The target was a YciI family protein from Nevskia.

Target sequence: MKHFLVESTYLVPLATLETVRGAHRVYLQAGIDQGMVLCAGPQASGVGGVILVRGDSQETIEAFFASDPYVREGFARYRYVEFKPVLHAPLLADWTGAA

Starting nanobody, numbered sequentially along the chain: QVQLVESGGGLVQSGDSLRLSCTASGRISSFLAIGWYRQAPGKRRELVADILIGGYKHYADSVKGRFTISRDNTKDTVYLQMNSLKPEDTAVYYCNALTLKNVREYWGKGTQVTVSS

Backbone model:
Amino acid sequence: MKHFLVESTYLVPLATLETVRGAHRVYLQAGIDQGMVLCAGPQASGVGGVILVRGDSQETIEAFFASDPYVREGFARYRYVEFKPVLHAPLLADWTGAA
Amino acid sequence: QVQLVESGGGLVQSGDSLRLSCTASGRISSFLAIGWYRQAPGKRRELVADILIGGYKHYADSVKGRFTISRDNTKDTVYLQMNSLKPEDTAVYYCNALTLKNVREYWGKGTQVTVSS
């Protein structure tokens, strides 16, 4: 099990992004319900979002995000930072647990 | 292990319509994405249309307004209605699915669509 910080950068105005934001959130919710996505939200600056996600490999995570409406429409690009959650709050023990 | 079986391909004339079907061995309502790619001889495989989990539909620019994707979750089948066909639509059409569990991609064997002028 590998853990990632995923940073999105919006490539279009917020009004254009909003045309698919509902579909994007439904897509991410499927990832949350499966236990892949811990949380996601827009950056305070408004230039993109942040997503905490886990999976078997970066290839698996990239395959998941390739079908995200933001990526499918070309409205955002994503970058991936793998990390090891060696410190975590007790409430996150199951999500951060080593495979 | 998801099996995808395409049908409905054939030889048609320019301006004709054709409907492709893809039946999955799994419950398509729980897939991240299911839809159609195509590959013409000497060209790379390209997305034609798909339906995402939650029902969002995406179409390639080259088929917008002519092709319509739909699904029947009770039959685990996705359809591609292709209207106003052109010779440049000639290709092998592949069903493709991305499953939610394990995030795995599956392909059908393809069905030939040939559009004569």

All structures and binding outcomes here were predicted computationally, and none was measured in an experiment.

## Trial 1: Positions 56 and 58

Tyr56Phe and His58Asn, both in the binder's CDR2, came out behind the starting design in the prediction. Each original side chain had hydrogen-bonded to the target's Glu73. Phe56 still lay against target Val20 and Ala23 and added Pro69, but lacked the bonding hydroxyl, while the shorter Asn58 only grazed Arg72 and Glu73. Leaving that carboxylate without its partners probably hurt. The starting design remained the baseline.

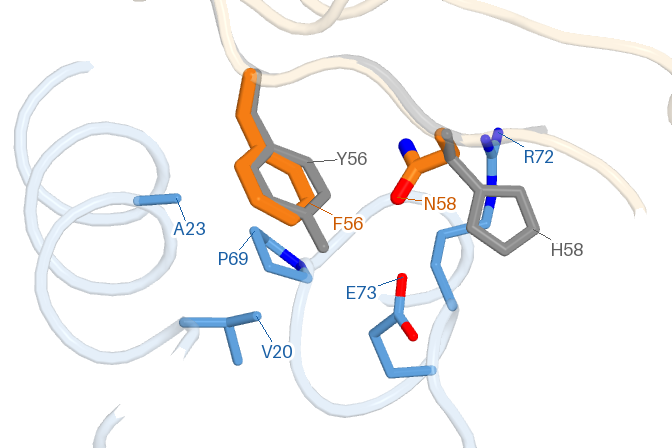
Tyr56Phe and His58Asn (old side chains gray, new ones orange) beside target Val20, Ala23, Pro69, Arg72 and Glu73 (blue). In every panel, a dashed line is a polar contact in that particular model; the description keeps to bonds found in a majority of the models.

## Trial 2: Positions 101 and 103

The CDR3 substitutions Lys101Ser and Val103Ser also fell behind. Lys101 had hardly touched the target, but Val103 had rested on target Met36, Thr60, Ala63 and Phe64. Ser103 kept only Thr60 and Phe64. A small polar side chain likely suited this mostly nonpolar patch poorly, even though binder Asn102 gained a hydrogen bond to target Asp56.

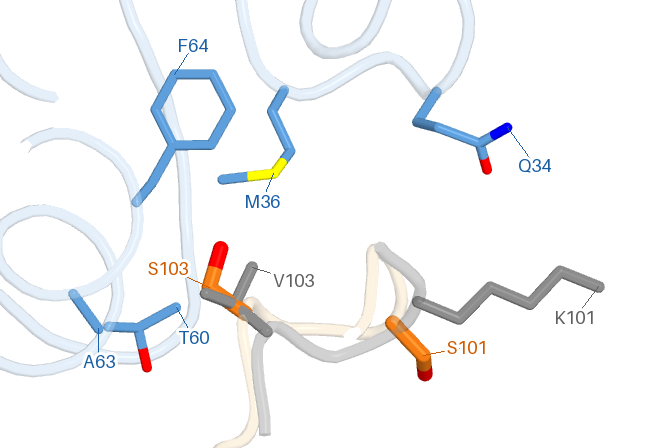
Val103Ser and Lys101Ser with target Gln34, Met36, Thr60, Ala63 and Phe64.

## Trial 3: Positions 33 and 50

Ala33Gly in CDR1 and Asp50Arg in CDR2 came out far behind, with no reliable binding pose. Ala33 had only brushed target Ser67, whereas Asp50 had formed a salt bridge with target Arg72. Turning that attraction into repulsion was the likelier cause, although the substitutions were not tested separately.

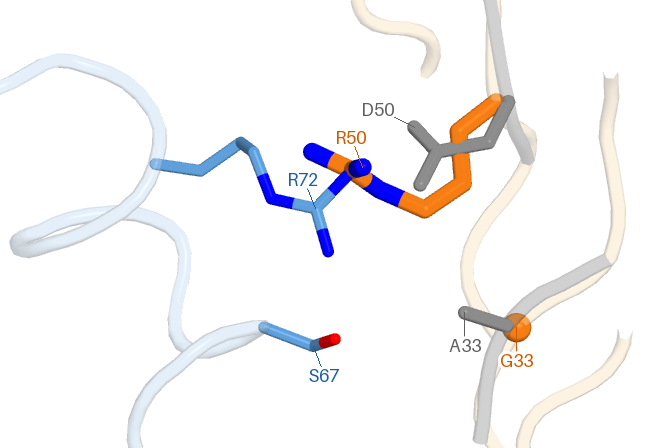
Asp50Arg and Ala33Gly, overlaid on the baseline's pose, with target Ser67 and Arg72.

## Trial 4: Positions 56 and 98

With Tyr56Arg and the CDR3 substitution Leu98Arg, the design dropped far behind. Arg56 made a salt bridge to target Glu73, but binder Leu47 and His58 lost their packing against target Arg72. Arg98, like the leucine, made only glancing contact. Added positive charge may have unsettled the fit around Arg72, outweighing the new ion pair.

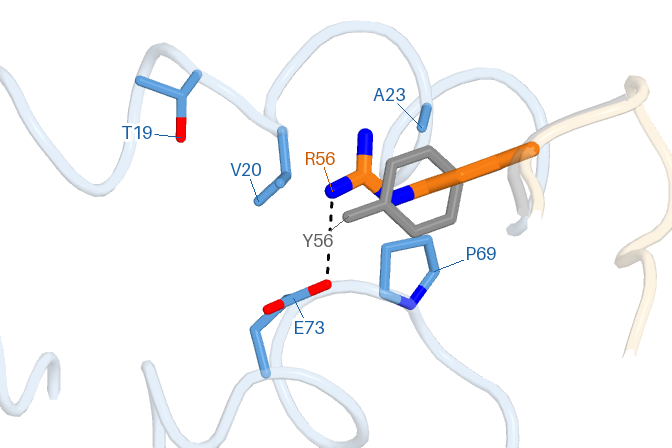
Tyr56Arg with target Thr19, Val20, Ala23, Pro69 and Glu73.

## Trial 5: Positions 50 and 54

Asp50Tyr and Gly54Leu left the design far behind, and the model could not place it with confidence. Tyrosine removed the charge that had paired with target Arg72, and leucine added bulk where the CDR2 glycine had skimmed target Val26. Either could have been responsible.

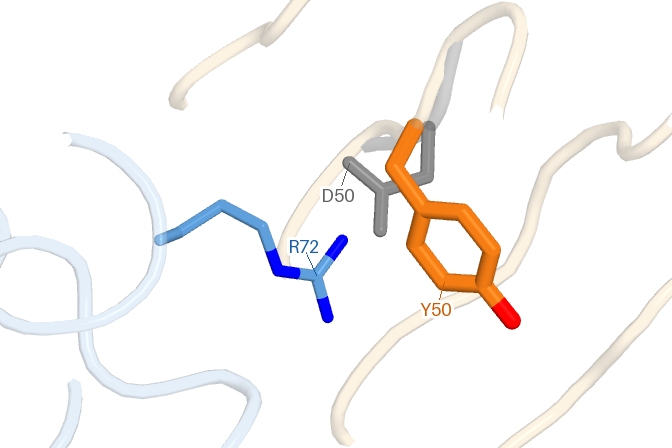
Asp50Tyr, overlaid on the baseline's pose, with target Arg72.

## Trial 6: Positions 32 and 52

Leu32Phe in CDR1 and Leu52Ile in CDR2 came out ahead in the prediction. Leu32 had touched target Tyr27 and Phe64; the broader phenylalanine ring also covered helical Ala30, Gly31 and Gln34. Ile52 added target Tyr27 to its Ser67 and Pro69 contacts, and the binder's framework Tyr37 gained a hydrogen bond to Arg72. Fuller packing around Tyr27 plausibly outweighed some contacts lost by binder Leu100 and Val103. This design became the baseline.

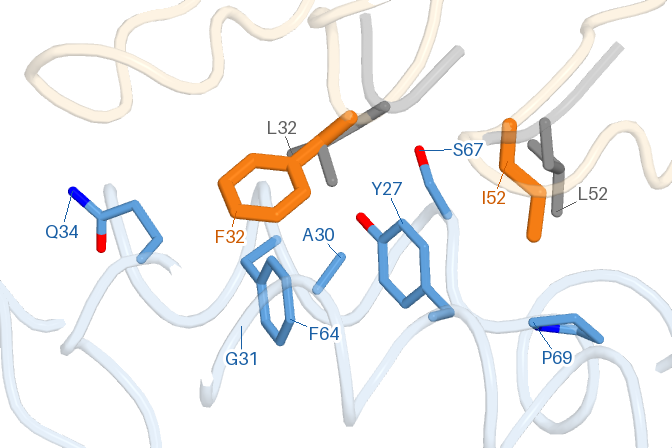
Leu32Phe and Leu52Ile with target Tyr27, Ala30, Gly31, Gln34, Phe64, Ser67 and Pro69.

## Trial 7: Positions 56 and 98

Tyr56Phe with Leu98Gly finished far behind the new baseline. Phe56 kept its packing but gave up the hydrogen bond to target Glu73. Gly98 lost the leucine's hold on target Ala63 and Phe64, and binder Phe32 slipped off Ala30, Gly31 and Gln34. Leu98 may therefore have helped support that ring.

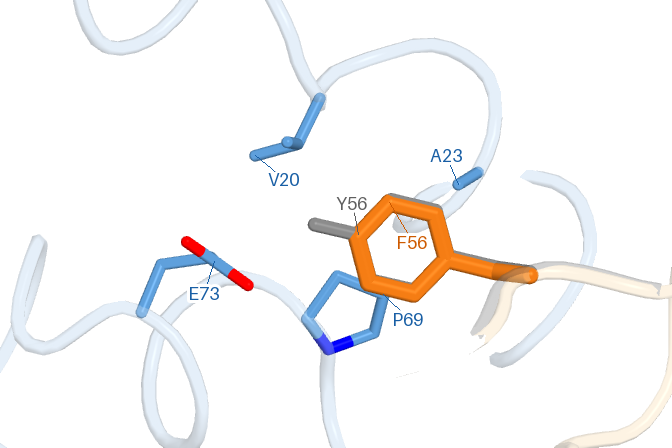
Tyr56Phe with target Val20, Ala23, Pro69 and Glu73.

## Trial 8: Positions 50 and 100

The prediction put Asp50Glu and Leu100Phe ahead. Glutamate, longer by a methylene group, preserved the salt bridge with target Arg72 and also hydrogen-bonded to Ser67. In CDR3, Phe100 leaned on target Gln34 as leucine had, though a backbone hydrogen bond there disappeared. The acid's extra reach was a plausible source of the gain, and both substitutions were carried forward.

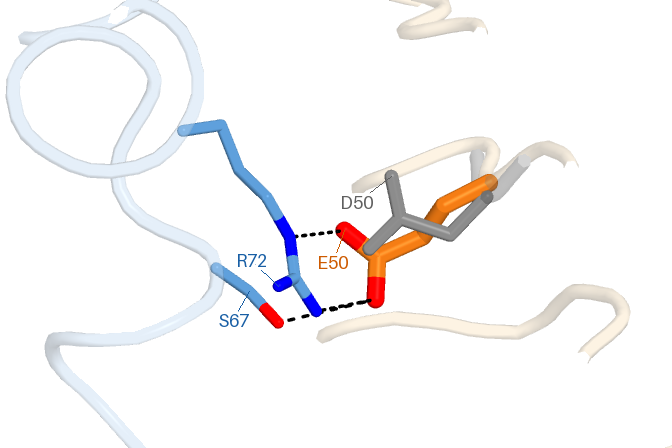
Asp50Glu with target Ser67 and Arg72.

## Trial 9: Positions 56 and 105

Tyr56Trp and Glu105Lys moved the design ahead and set a new baseline. Trp56 lost the hydrogen bond to target Glu73, but its larger ring spread across Val20, Ala23, Pro69, Arg72 and Glu73. In CDR3, Lys105 reached target Ala63, where glutamate had made no lasting contact. The Tyr56 hydrogen bond was thus dispensable here, perhaps because tryptophan offered more surface in exchange than phenylalanine had.

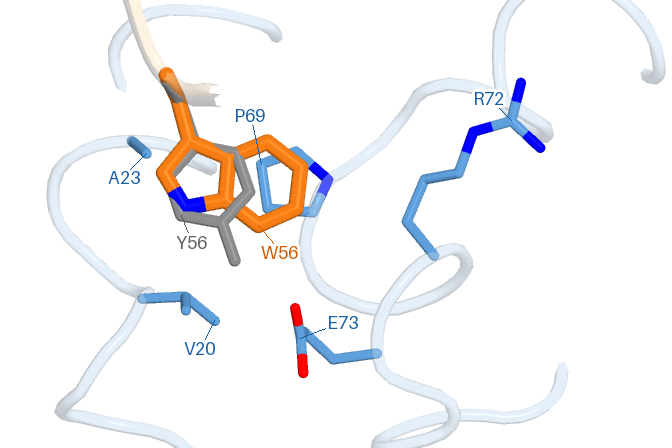
Tyr56Trp with target Val20, Ala23, Pro69, Arg72 and Glu73.

## Trial 10: Positions 50 and 58

Glu50Tyr and His58Phe came out far behind. Tyr50 merely rested on target Ser67, forfeiting both that hydrogen bond and the Arg72 salt bridge. Phe58 touched target Arg72 and Glu73 but could not donate histidine's hydrogen bond, and binder Tyr37 lost its bond to Arg72. Packing apparently could not replace this polar network.

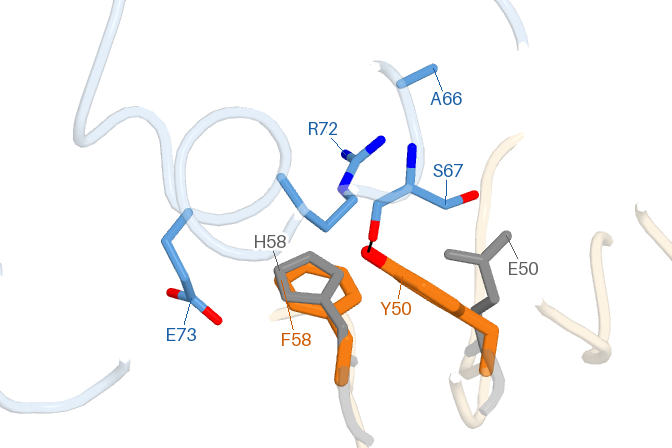
His58Phe and Glu50Tyr with target Ala66, Ser67, Arg72 and Glu73.

## Trial 11: Positions 98 and 103

Enlarging CDR3 side chains through Leu98Tyr and Val103Leu put the design behind. Tyr98 kept target Ala63, added Phe64 and hydrogen-bonded to the Thr60 backbone, while Leu103 touched Met36 and Thr60 just as valine had. These contacts did not explain the decline.

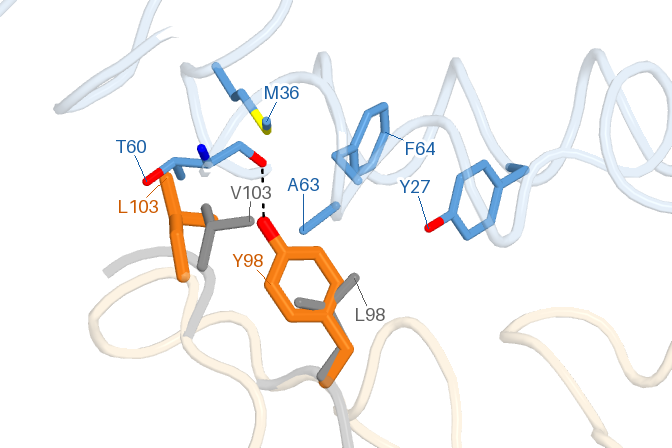
Leu98Tyr and Val103Leu with target Tyr27, Met36, Thr60, Ala63 and Phe64.

## Trial 12: Positions 54 and 58

Gly54Phe with His58Trp trailed far behind the baseline. Phe54 gained packing on target Val26 and Ala30, and Trp58 exchanged the Glu73 hydrogen bond for one to the Arg72 backbone. Despite further gains in CDR1 and CDR3, binder Tyr37, Ile53 and Trp56 lost contacts with target Arg72, Tyr27 and Val20, respectively. The bulky rings seemed to have shifted CDR2.

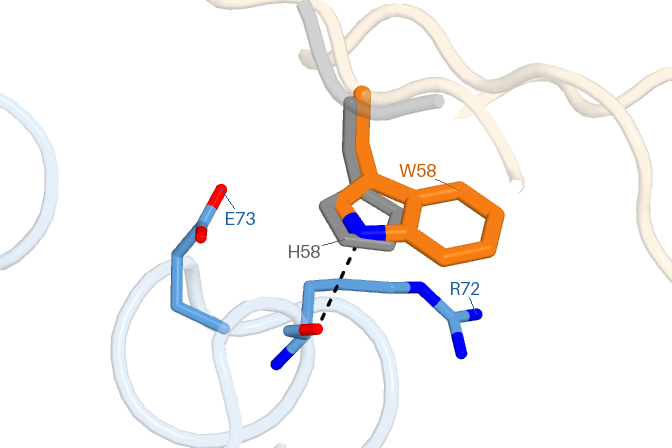
His58Trp with target Arg72 and Glu73.

## Trial 13: Positions 52 and 100

Ile52Val and Phe100Thr came out about level with the baseline, which was retained. Val52 stayed on target Tyr27 and traded Pro69 for Ser67. Thr100 touched target Gln34 as phenylalanine had. Unless opposing effects cancelled, both positions tolerated smaller side chains.

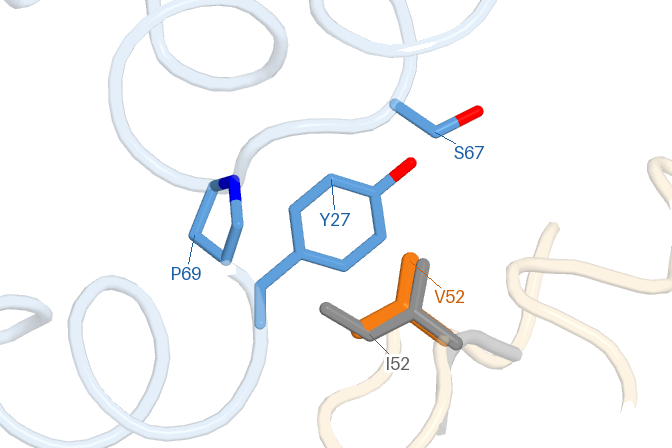
Ile52Val with target Tyr27, Ser67 and Pro69.

## Trial 14: Positions 32 and 58

The pairing of Phe32Lys and His58Gln fell far behind and yielded no dependable pose. Lysine would have brought a charge to the largely nonpolar surface around target Tyr27 and Phe64, and glutamine removed the ring that had lain on Arg72 and bonded to Glu73. Their separate costs could not be determined.

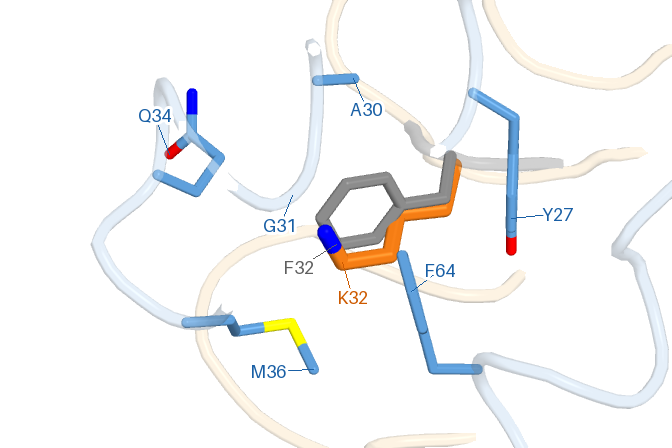
Phe32Lys, overlaid on the baseline's pose, with target Tyr27, Ala30, Gly31, Gln34, Met36 and Phe64.

## Trial 15: Positions 32 and 54

Phe32Val and Gly54Trp also landed far behind. Val32 held target Tyr27 and Phe64 but fell short of Ala30, Gly31 and Gln34. Trp54 met target Val26, while binder Ile53 and Trp56 lost Tyr27 and Val20. The same losses had accompanied Gly54Phe, suggesting that bulk here displaced its neighbors.

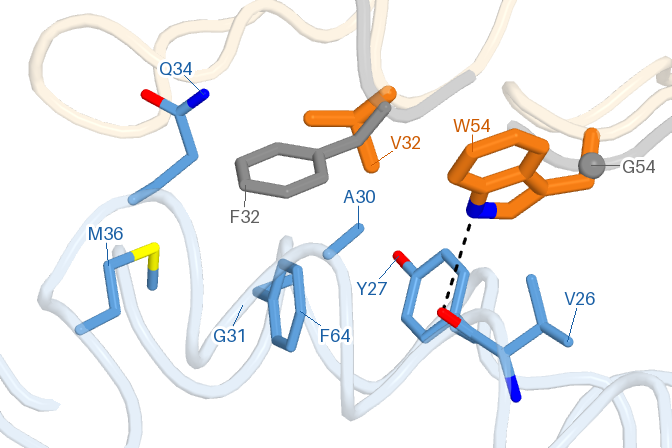
Phe32Val and Gly54Trp with target Val26, Tyr27, Ala30, Gly31, Gln34, Met36 and Phe64.

## Trial 16: Positions 32 and 50

Phe32Ser and Glu50Met came out far behind, without a trustworthy pose. Serine was probably too small to cover the surface around target Tyr27, and uncharged methionine could not form a salt bridge with Arg72.

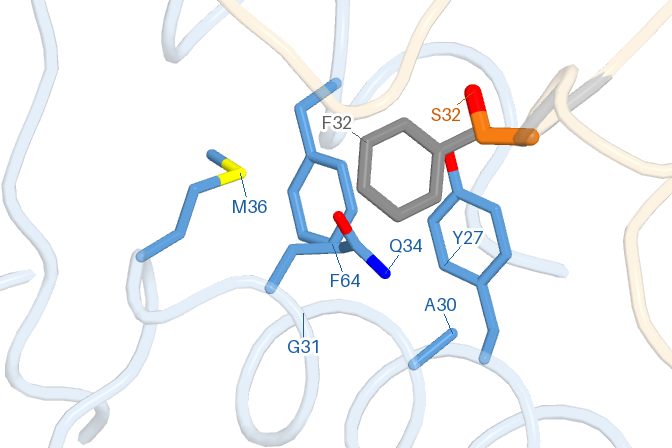
Phe32Ser, overlaid on the baseline's pose, with target Tyr27, Ala30, Gly31, Gln34, Met36 and Phe64.

## The final design

The best design was that of trial 9, carrying Leu32Phe, Asp50Glu, Leu52Ile, Tyr56Trp, Leu100Phe and Glu105Lys. It came out far ahead of the start in the prediction, with a confidently modelled interface.

Final sequence: QVQLVESGGGLVQSGDSLRLSCTASGRISSFFAIGWYRQAPGKRRELVAEIIIGGWKHYADSVKGRFTISRDNTKDTVYLQMNSLKPEDTAVYYCNALTFKNVRKYWGKGTQVTVSS

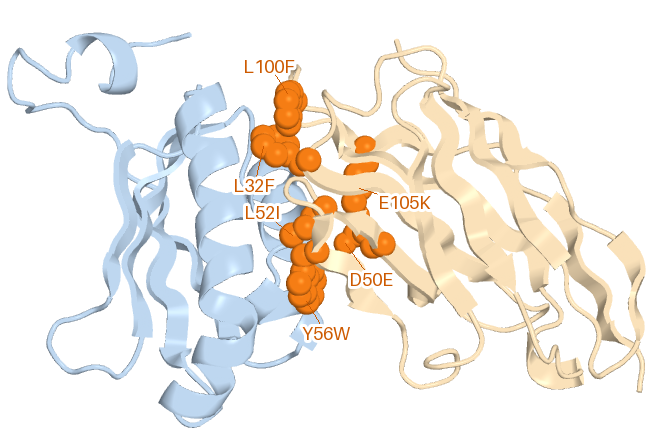
The final complex, with the target pale blue, the binder pale orange and the substituted side chains as orange spheres.

Although substitutions always came in pairs, the predictions favored a consistent arrangement. The target's helical surface called for broad aromatic side chains: binder Phe32 over Tyr27 and Phe64, and Trp56 across Val20, Ala23 and Pro69. Target Arg72 and Glu73 were best served by an acid at binder position 50, with glutamate also reaching Ser67, and histidine at 58, supported by framework Tyr37 and Leu47. Medium aliphatic side chains suited binder positions 52, 53, 98 and 103, while 100 appeared permissive. The predictions disfavored losing the negative charge at 50, replacing His58, putting a small or charged residue at 32, adding bulk at Gly54, and moving away from Leu98 or Val103.